The target was an SH3 domain-containing protein from Cyanophyceae.

Target sequence: MNAPVKVRVIEAYTTPYPNPVKFEVGEQVSLGQRDDEYPGWIWVTASGGKEGWAPEVLLDIDASGSRATALETYSARELNTHEEEILTVYRELNEWYWVCNADGQMGWVPIKTVTRL

Starting nanobody, numbered sequentially along the chain: QVQLQESGGGLVQPGGSLRLSCAASGFTSSNIIVGWFRQAPGKEREFVAASYSAYGFTNYADSVKGRFTISTDNAKNTVYLQMNSLNSGDTAVYYCAAMKPRRYVRLTESDFDYWGQGTQVTVSS

Modelled complex:
Amino acid sequence: MNAPVKVRVIEAYTTPYPNPVKFEVGEQVSLGQRDDEYPGWIWVTASGGKEGWAPEVLLDIDASGSRATALETYSARELNTHEEEILTVYRELNEWYWVCNADGQMGWVPIKTVTRL
Amino acid sequence: QVQLQESGGGLVQPGGSLRLSCAASGFTSSNIIVGWFRQAPGKEREFVAASYSAYGFTNYADSVKGRFTISTDNAKNTVYLQMNSLNSGDTAVYYCAAMKPRRYVRLTESDFDYWGQGTQVTVSS
Repeated sequence: MNAPVKVRVIEAYTTPYPNPVKFEVGEQVSLGQRDDEYPGWIWVTASGGKEGWAPEVLLDIDASGSRATALETYSARELNTHEEEILTVYRELNEWYWVCNADGQMGWVPIKTVTRL
Repeated sequence: QVQLQESGGGLVQPGGSLRLSCAASGFTSSNIIVGWFRQAPGKEREFVAASYSAYGFTNYADSVKGRFTISTDNAKNTVYLQMNSLNSGDTAVYYCAAMKPRRYVRLTESDFDYWGQGTQVTVSS
């Protein structure tokens, strides 16, 4: 594994999605709208009725376009951030980073709210 | 199809309290953000508070933190704004607004798709 990328928060982010959708590899989900601003994010509804944004590349979408099977286990959890906070980047998908903060919490943050160190 | 109706505005003394209501109808999804904006005479409309329809999420403008509380009654499809410790700077028309889910939410006026007519709040001695 390469040395972890660190970023500094330049604009605080507050998530509006406190109950993030989660799904397991092989789980079927229902699909909604794709986001107009951030390509590759699609609205999903998982078992139990939770909804949220997921990267389309993690989904094997059926012929109808209304359902998909998850290709990997996923959480839509987002982190609340504060300016000048240092985050460690683990993954980049569709203009969002999957990061870890100093408290060991993991979640998505928008790339445009941070700068590489 | 989507309709938002504010109520509860009025005249109140400094230090007093007021509760605004926003009745919402016509939404096809329970995953919406409902917020409050306000506009004082001669000023831009500004963000006050927002609630995600799921229980527990809130966001407040710095000028109202600790004094205002947003809450929801899902059975009535109603969002409330409890305003305490009011001062003359809180005098404005208050608007209820709503948006559909977005991948990146900024809580700015341009993100909100639906707007109510507004209710006047006046703080004067």

All structures and effects described here came from computational prediction, not measurement, and may not reflect real binding.

## Design 1

Changing the binder's serine 29 to histidine, phenylalanine 57 to leucine and proline 101 to serine gave poorer predicted binding. Phe57 in CDR2 had rested on target Pro16, and Pro101 in CDR3 on target Trp43, while Ser29 had no consistent contact. The variant could not be placed reliably, so losing either ring contact was only a possible cause. The starting design remained the running best.

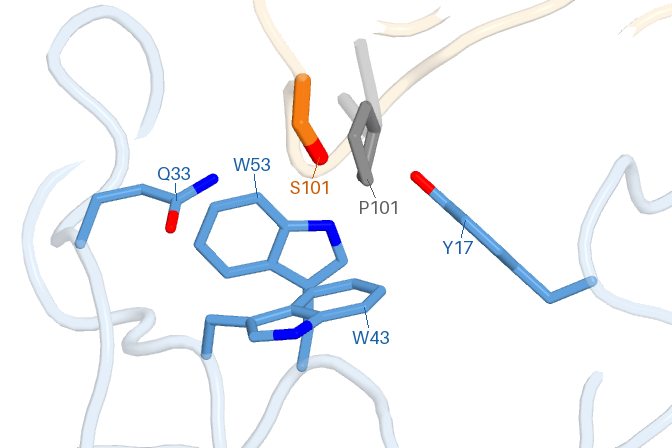
Proline 101 to serine near target Tyr17, Trp43 and Trp53, with the old side chain gray, the new one orange and target residues blue. Each close-up shows one of several predicted models, with close polar atoms joined by dashes; a bond that most other predictions lack is treated as absent in the text.

## Design 2

The effect of alanine 54 to serine, arginine 102 to lysine and arginine 103 to proline was predicted to be roughly neutral. Lys102 kept the backbone hydrogen bonds to target Tyr17 and Trp53 and added a salt bridge to Glu37. Pro103 stayed against target Tyr38, Trp41 and Trp53 but lost arginine's contact with Trp96, salt bridge to Glu78 and backbone bond to Asp35. Ser54 made no lasting contact. Gains and losses may have balanced, and the running best was unchanged.

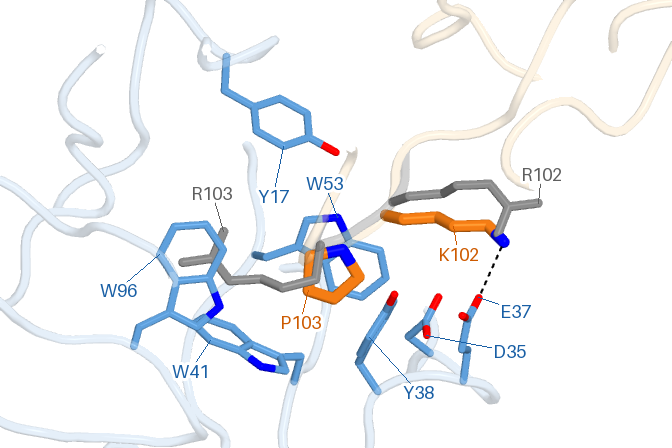
Arginine 102 to lysine and arginine 103 to proline among target Tyr17, Asp35, Glu37, Tyr38, Trp41 and Trp53.

## Design 3

The model suggested that phenylalanine 57 to leucine with arginine 103 to tryptophan greatly loosened binding relative to the running best. Arg103 had lain in a pocket formed by target Tyr38, Trp41, Trp53 and Trp96, pairing its charge with Glu78. A bulky, neutral indole might not fit there, although the uncertain pose and the accompanying Leu57 left this unresolved. Both changes were dropped.

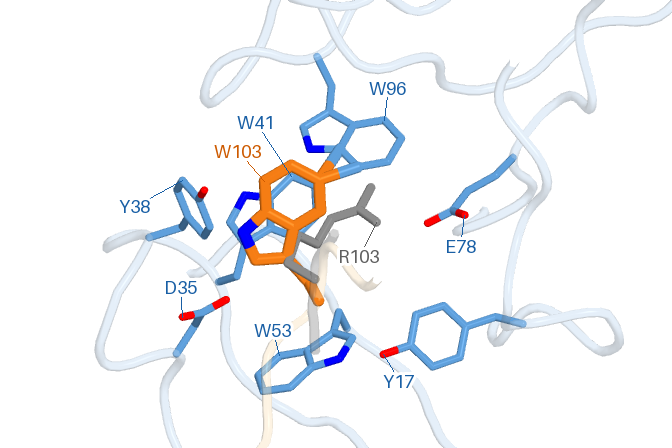
Arginine 103 to tryptophan beside target Tyr38, Trp41, Trp53, Glu78 and Trp96.

## Design 4

Lysine 100 to leucine with arginine 103 to lysine yielded a binder predicted to grip the target more firmly. Lys103 reproduced arginine's interactions, including those with the target's aromatic pocket, Asp35 and Glu78. Lysine suits such a site, since its charge can interact with both ring faces and a carboxylate. Neither residue at position 100 touched the target consistently, so the contacts did not explain the gain. This design became the running best.

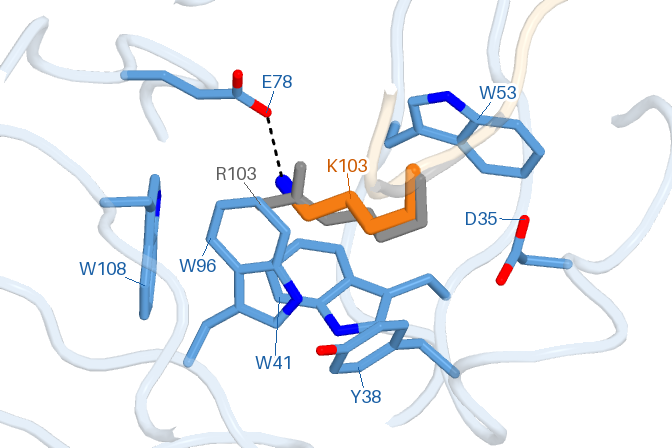
Arginine 103 to lysine among target Asp35, Tyr38, Trp41, Trp53, Glu78 and Trp96.

## Design 5

Lysine 103 to phenylalanine with tyrosine 104 to arginine was flagged for a large predicted affinity loss. Phe103 could not form the salt bridge to target Glu78. Tyr104 had hydrogen-bonded to target Glu11 and lain against Tyr13, Tyr38, Pro110 and Lys112, where arginine would bring a like charge near that lysine. No dependable pose emerged to test either explanation, and the running best stood.

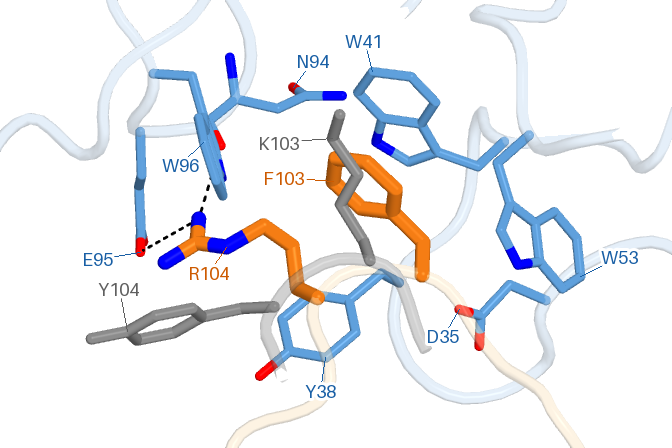
Lysine 103 to phenylalanine and tyrosine 104 to arginine near target Asp35, Tyr38, Trp41, Trp53 and Trp96.

## Design 6

The result of isoleucine 33 to tyrosine, tyrosine 55 to phenylalanine and tyrosine 104 to asparagine was much poorer predicted binding. Ile33 in CDR1 had grazed target Pro16, and Tyr55 in CDR2 had met target Pro18 and Asn19. Small, polar asparagine seemed ill suited to the largely hydrophobic surface around position 104, but the binder's placement was too uncertain to assign a cause. None of the changes was kept.

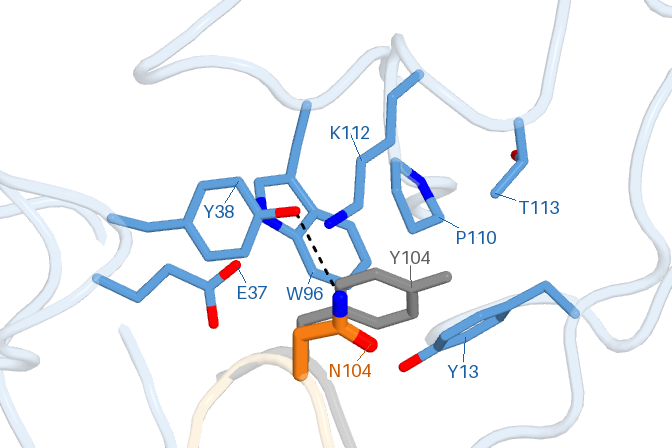
Tyrosine 104 to asparagine near target Tyr13, Tyr38, Trp96, Pro110 and Lys112.

## Design 7

Arginine 102 to leucine, tyrosine 104 to leucine and arginine 106 to proline had a strongly unfavorable predicted effect, and no convincing complex was found. The changes removed the groups that had bonded Tyr104 to target Glu11 and Arg106 to target Glu37. Proline might also have distorted CDR3, disturbing the backbone bonds from position 102 to target Tyr17 and Trp53. The running best was retained.

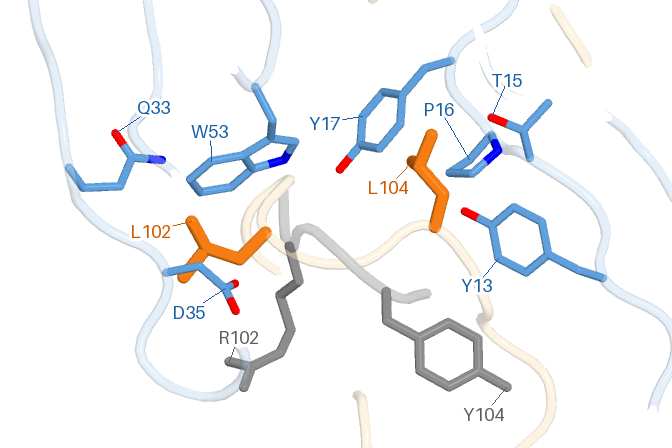
Arginine 102 to leucine and tyrosine 104 to leucine, overlaid on the earlier design's pose, with target Tyr13, Tyr17, Asp35 and Trp53.

## Design 8

The modeled complex suggested that tyrosine 55 to arginine, arginine 102 to histidine and tyrosine 104 to leucine tightened binding. Arg55 lay against target Tyr17 and Trp43 and formed a salt bridge with Glu51. His102 kept the backbone bonds, added hydrogen bonds to target Asp35 and Glu37, and met Tyr38. Leu104 lost the bond to target Glu11 but held the hydrophobic contacts and reached Trp96, while Arg106 switched from target Glu37 to Glu11.

The new polar contacts plausibly helped, though no change was isolated. Leu104 was evidently tolerable here, making it an unlikely sole cause of the loss in design 7. This design became the running best.

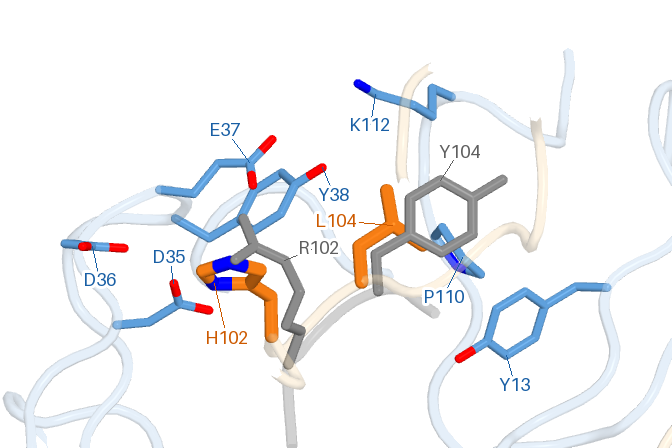
Arginine 102 to histidine and tyrosine 104 to leucine among target Tyr13, Asp35, Glu37, Tyr38, Pro110 and Lys112.

## Design 9

Phenylalanine 57 to tyrosine with histidine 102 to leucine produced a binder expected to hold the target far less firmly. Leu102 still touched target Glu37 and Tyr38 but lost the hydrogen bonds to Asp35 and Glu37 and the backbone bond to Trp53. A nonpolar side chain probably suited this acidic loop poorly. Tyr57 also lost contact with target Thr14, and neither change was carried forward.

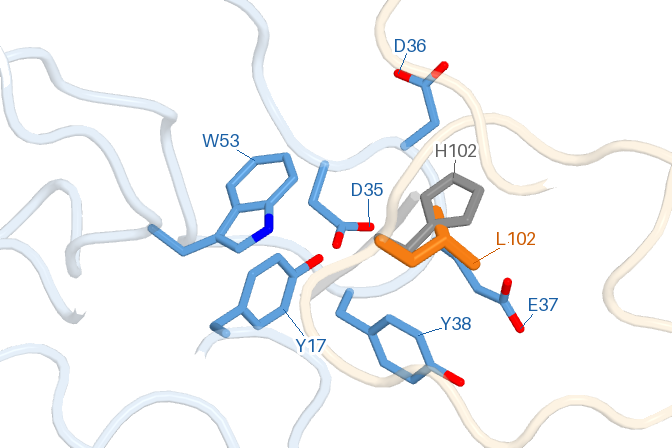
Histidine 102 to leucine beside target Tyr17, Asp35, Glu37, Tyr38 and Trp53.

## Design 10

Phenylalanine 57 to tyrosine with arginine 106 to valine pointed to a large drop in predicted affinity. Tyr57 again kept target Thr15 and Pro16 but not Thr14, with no new bond from its hydroxyl. Short, neutral Val106 lost the salt bridge to target Glu11 and had no persistent contact. Relief of the like-charge approach to target Lys112 apparently did not compensate, and the running best stood.

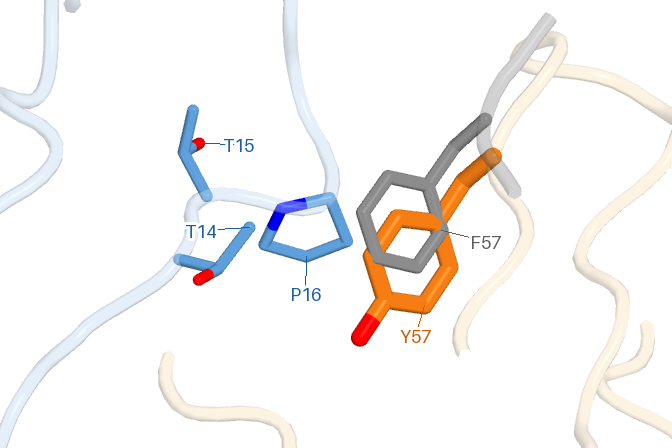
Phenylalanine 57 to tyrosine against target Thr14, Thr15 and Pro16.

## Design 11

The outcome of glycine 56 to valine, lysine 103 to threonine and leucine 104 to isoleucine was far weaker predicted binding. Gly56 had only brushed target Pro18, and threonine lacked the reach and charge that had linked Lys103 to target Glu78. All three replacements branch close to the backbone and might have strained the loops, but no trustworthy pose showed this. They were discarded.

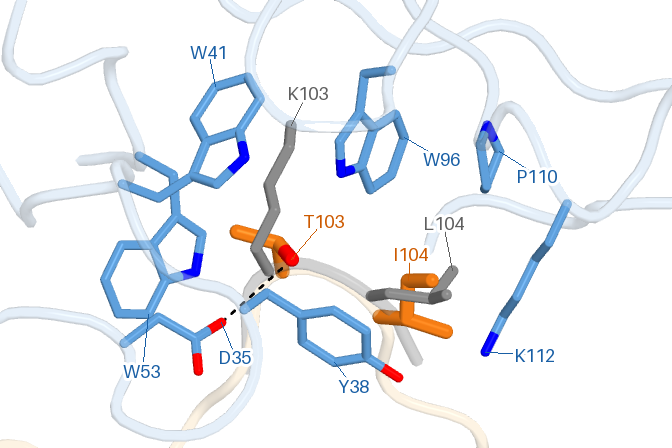
Lysine 103 to threonine and leucine 104 to isoleucine near target Tyr38, Trp41, Trp53, Trp96 and Pro110.

## Design 12

For leucine 104 to arginine, valine 105 to serine and arginine 106 to valine, the computed effect on binding was strongly unfavorable. The changes removed the hydrophobic side chain facing target Tyr13 and Pro110, the one facing target Pro16, and the charge paired with target Glu11. As in design 5, Arg104 accompanied an unresolved pose, consistent with a poor match near target Lys112 without proving it. The running best was unchanged.

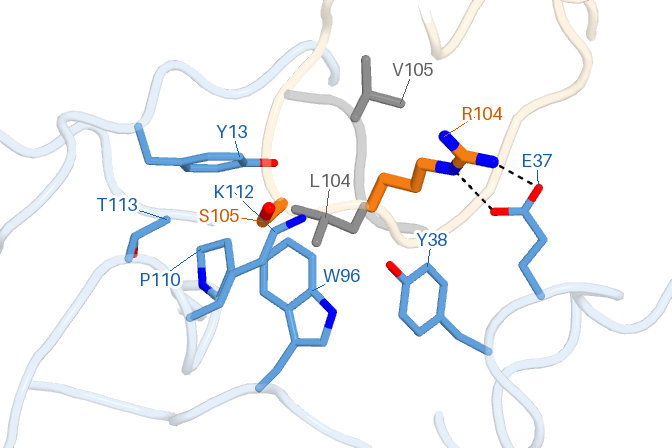
Leucine 104 to arginine and valine 105 to serine near target Tyr13, Tyr38, Trp96, Pro110 and Lys112.

## Design 13

Modeling indicated that arginine 55 to glycine, phenylalanine 57 to leucine and leucine 104 to methionine loosened binding considerably. Gly55 gave up target Tyr17, Trp43 and Glu51, and Leu57 only skimmed the stretch that phenylalanine had covered. Met104 kept most of leucine's contacts but lost target Lys112, and His102 lost its bond to target Asp35. The smaller CDR2 side chains were a likely cause, and the changes were not kept.

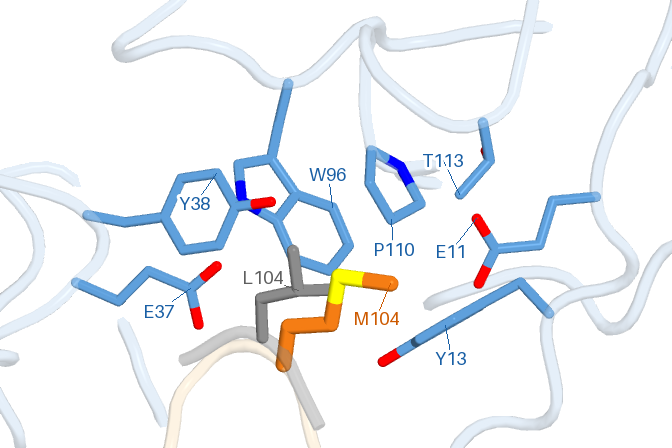
Leucine 104 to methionine among target Tyr13, Tyr38, Trp96 and Pro110.

## Design 14

Tyrosine 52 to arginine with lysine 103 to arginine gave a binder predicted to grip far less firmly, with no well-defined placement. Tyr52 in CDR2 had rested against target Tyr17. Because arginine had occupied the target's aromatic pocket in the starting design, replacing Tyr52 was the likelier problem, although the reversion could have contributed. The running best remained.

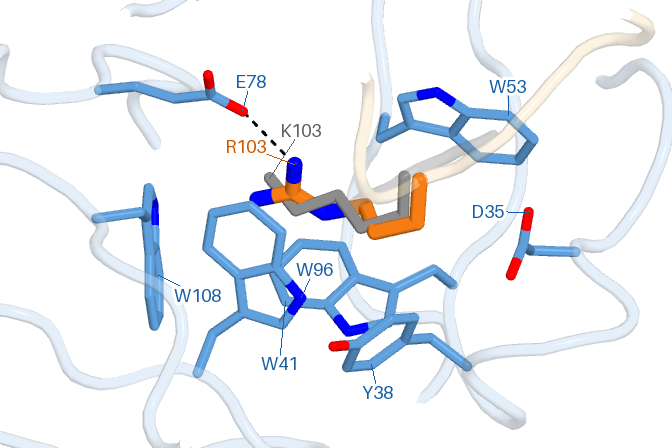
Lysine 103 to arginine beside target Asp35, Trp41, Trp53, Glu78 and Trp96.

## Design 15

Arginine 55 to glutamine with leucine 104 to tyrosine was flagged for a predicted affinity gain. Gln55 stayed against target Tyr17 and traded the salt bridge to Glu51 for a hydrogen bond to that residue's backbone. Tyr104 kept leucine's contacts, reached target Thr113 and restored the hydrogen bond to Glu11, which no longer formed a salt bridge with Arg106. Tyrosine's ring and hydroxyl appeared to suit this hydrophobic site with an acidic edge, but either change could have driven the gain. This design became the running best.

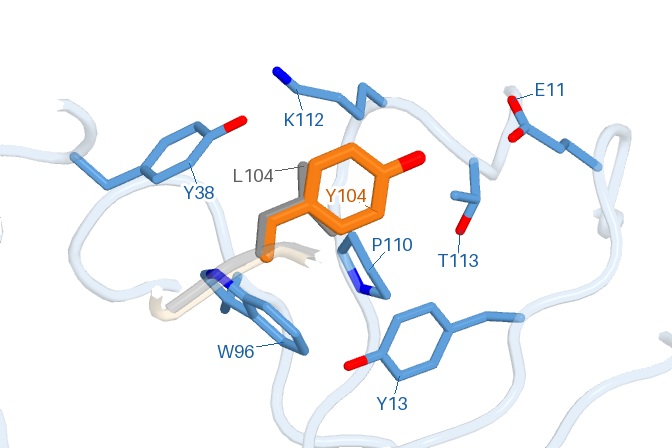
Leucine 104 to tyrosine among target Glu11, Tyr13, Tyr38, Trp96, Pro110, Lys112 and Thr113.

## Design 16

Glutamine 55 to tyrosine, phenylalanine 57 to tyrosine and tyrosine 104 to phenylalanine resulted in much poorer predicted binding. Tyr55 touched target Glu51 but lost the backbone bond and the Tyr17 contact, and Tyr57 lost target Thr14 and Thr15. Phe104 preserved the ring contacts but could not bond to target Glu11, which paired with Arg106 again. Since Leu104 had been tolerated without a hydroxyl, the CDR2 changes probably contributed. The running best was retained.

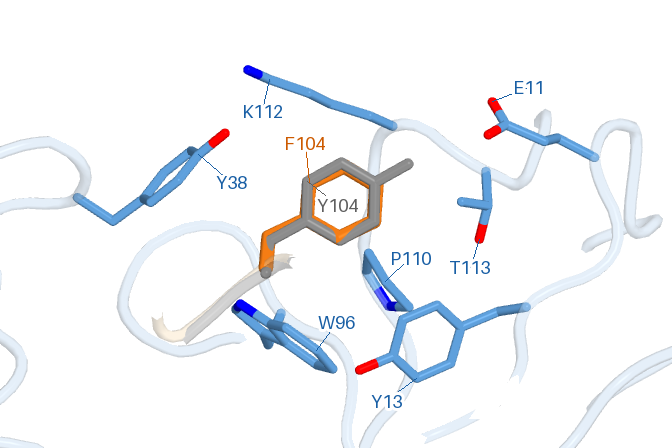
Tyrosine 104 to phenylalanine among target Glu11, Tyr13, Tyr38, Trp96, Pro110 and Lys112.

## Design 17

The predicted effect of tyrosine 104 to glutamine with arginine 106 to asparagine was strongly unfavorable. Gln104 gained a hydrogen bond to target Tyr38 but lost Glu11, Lys112 and Thr113, suggesting that it filled the site less well. Position 106 made only glancing contacts before and after, and His102 lost its bond to target Asp35. Neither change was kept.

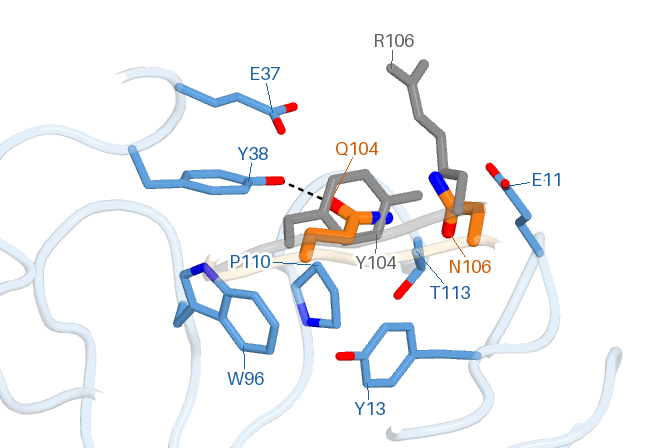
Tyrosine 104 to glutamine and arginine 106 to asparagine near target Glu11, Tyr13, Tyr38, Trp96 and Pro110.

## Final design and target preferences

Design 15 was the best overall, with a confidently modeled interface and far better predicted binding than the start. It carried tyrosine 55 to glutamine, lysine 100 to leucine, arginine 102 to histidine and arginine 103 to lysine.

Final sequence: QVQLQESGGGLVQPGGSLRLSCAASGFTSSNIIVGWFRQAPGKEREFVAASYSAQGFTNYADSVKGRFTISTDNAKNTVYLQMNSLNSGDTAVYYCAAMLPHKYVRLTESDFDYWGQGTQVTVSS

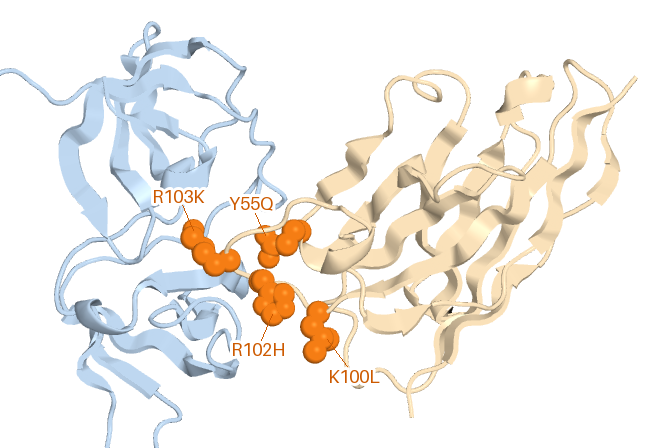
The final complex, with the target pale blue, the binder pale orange and side chains differing from the start as orange spheres.

The predictions favored an interface centered on binder positions 102 to 104. At 102 they favored histidine, with backbone bonds to target Tyr17 and Trp53 and a side chain able to hydrogen-bond to Asp35. At 103 they favored a slender cation, lysine in the best design, lying among target Trp41, Trp53 and Trp96 and pairing with Glu78, although proline was tolerated once. At 104 they favored tyrosine, covering target Tyr13, Tyr38, Trp96 and Pro110 and bonding to Glu11, with leucine a workable alternative.

Around this core, they favored glutamine or arginine at 55, reaching target Tyr17 and Glu51, and retention of Tyr52 against target Tyr17, Phe57 along target Thr14 to Pro18, and Val105 against target Pro16. Large predicted losses accompanied leucine at 102, aromatics or threonine at 103, and arginine, asparagine or glutamine at 104. Every design that replaced Phe57 or Arg106 also fared worse. Because changes were always combined, the predictions favored avoiding these substitutions without establishing the cost of any one alone.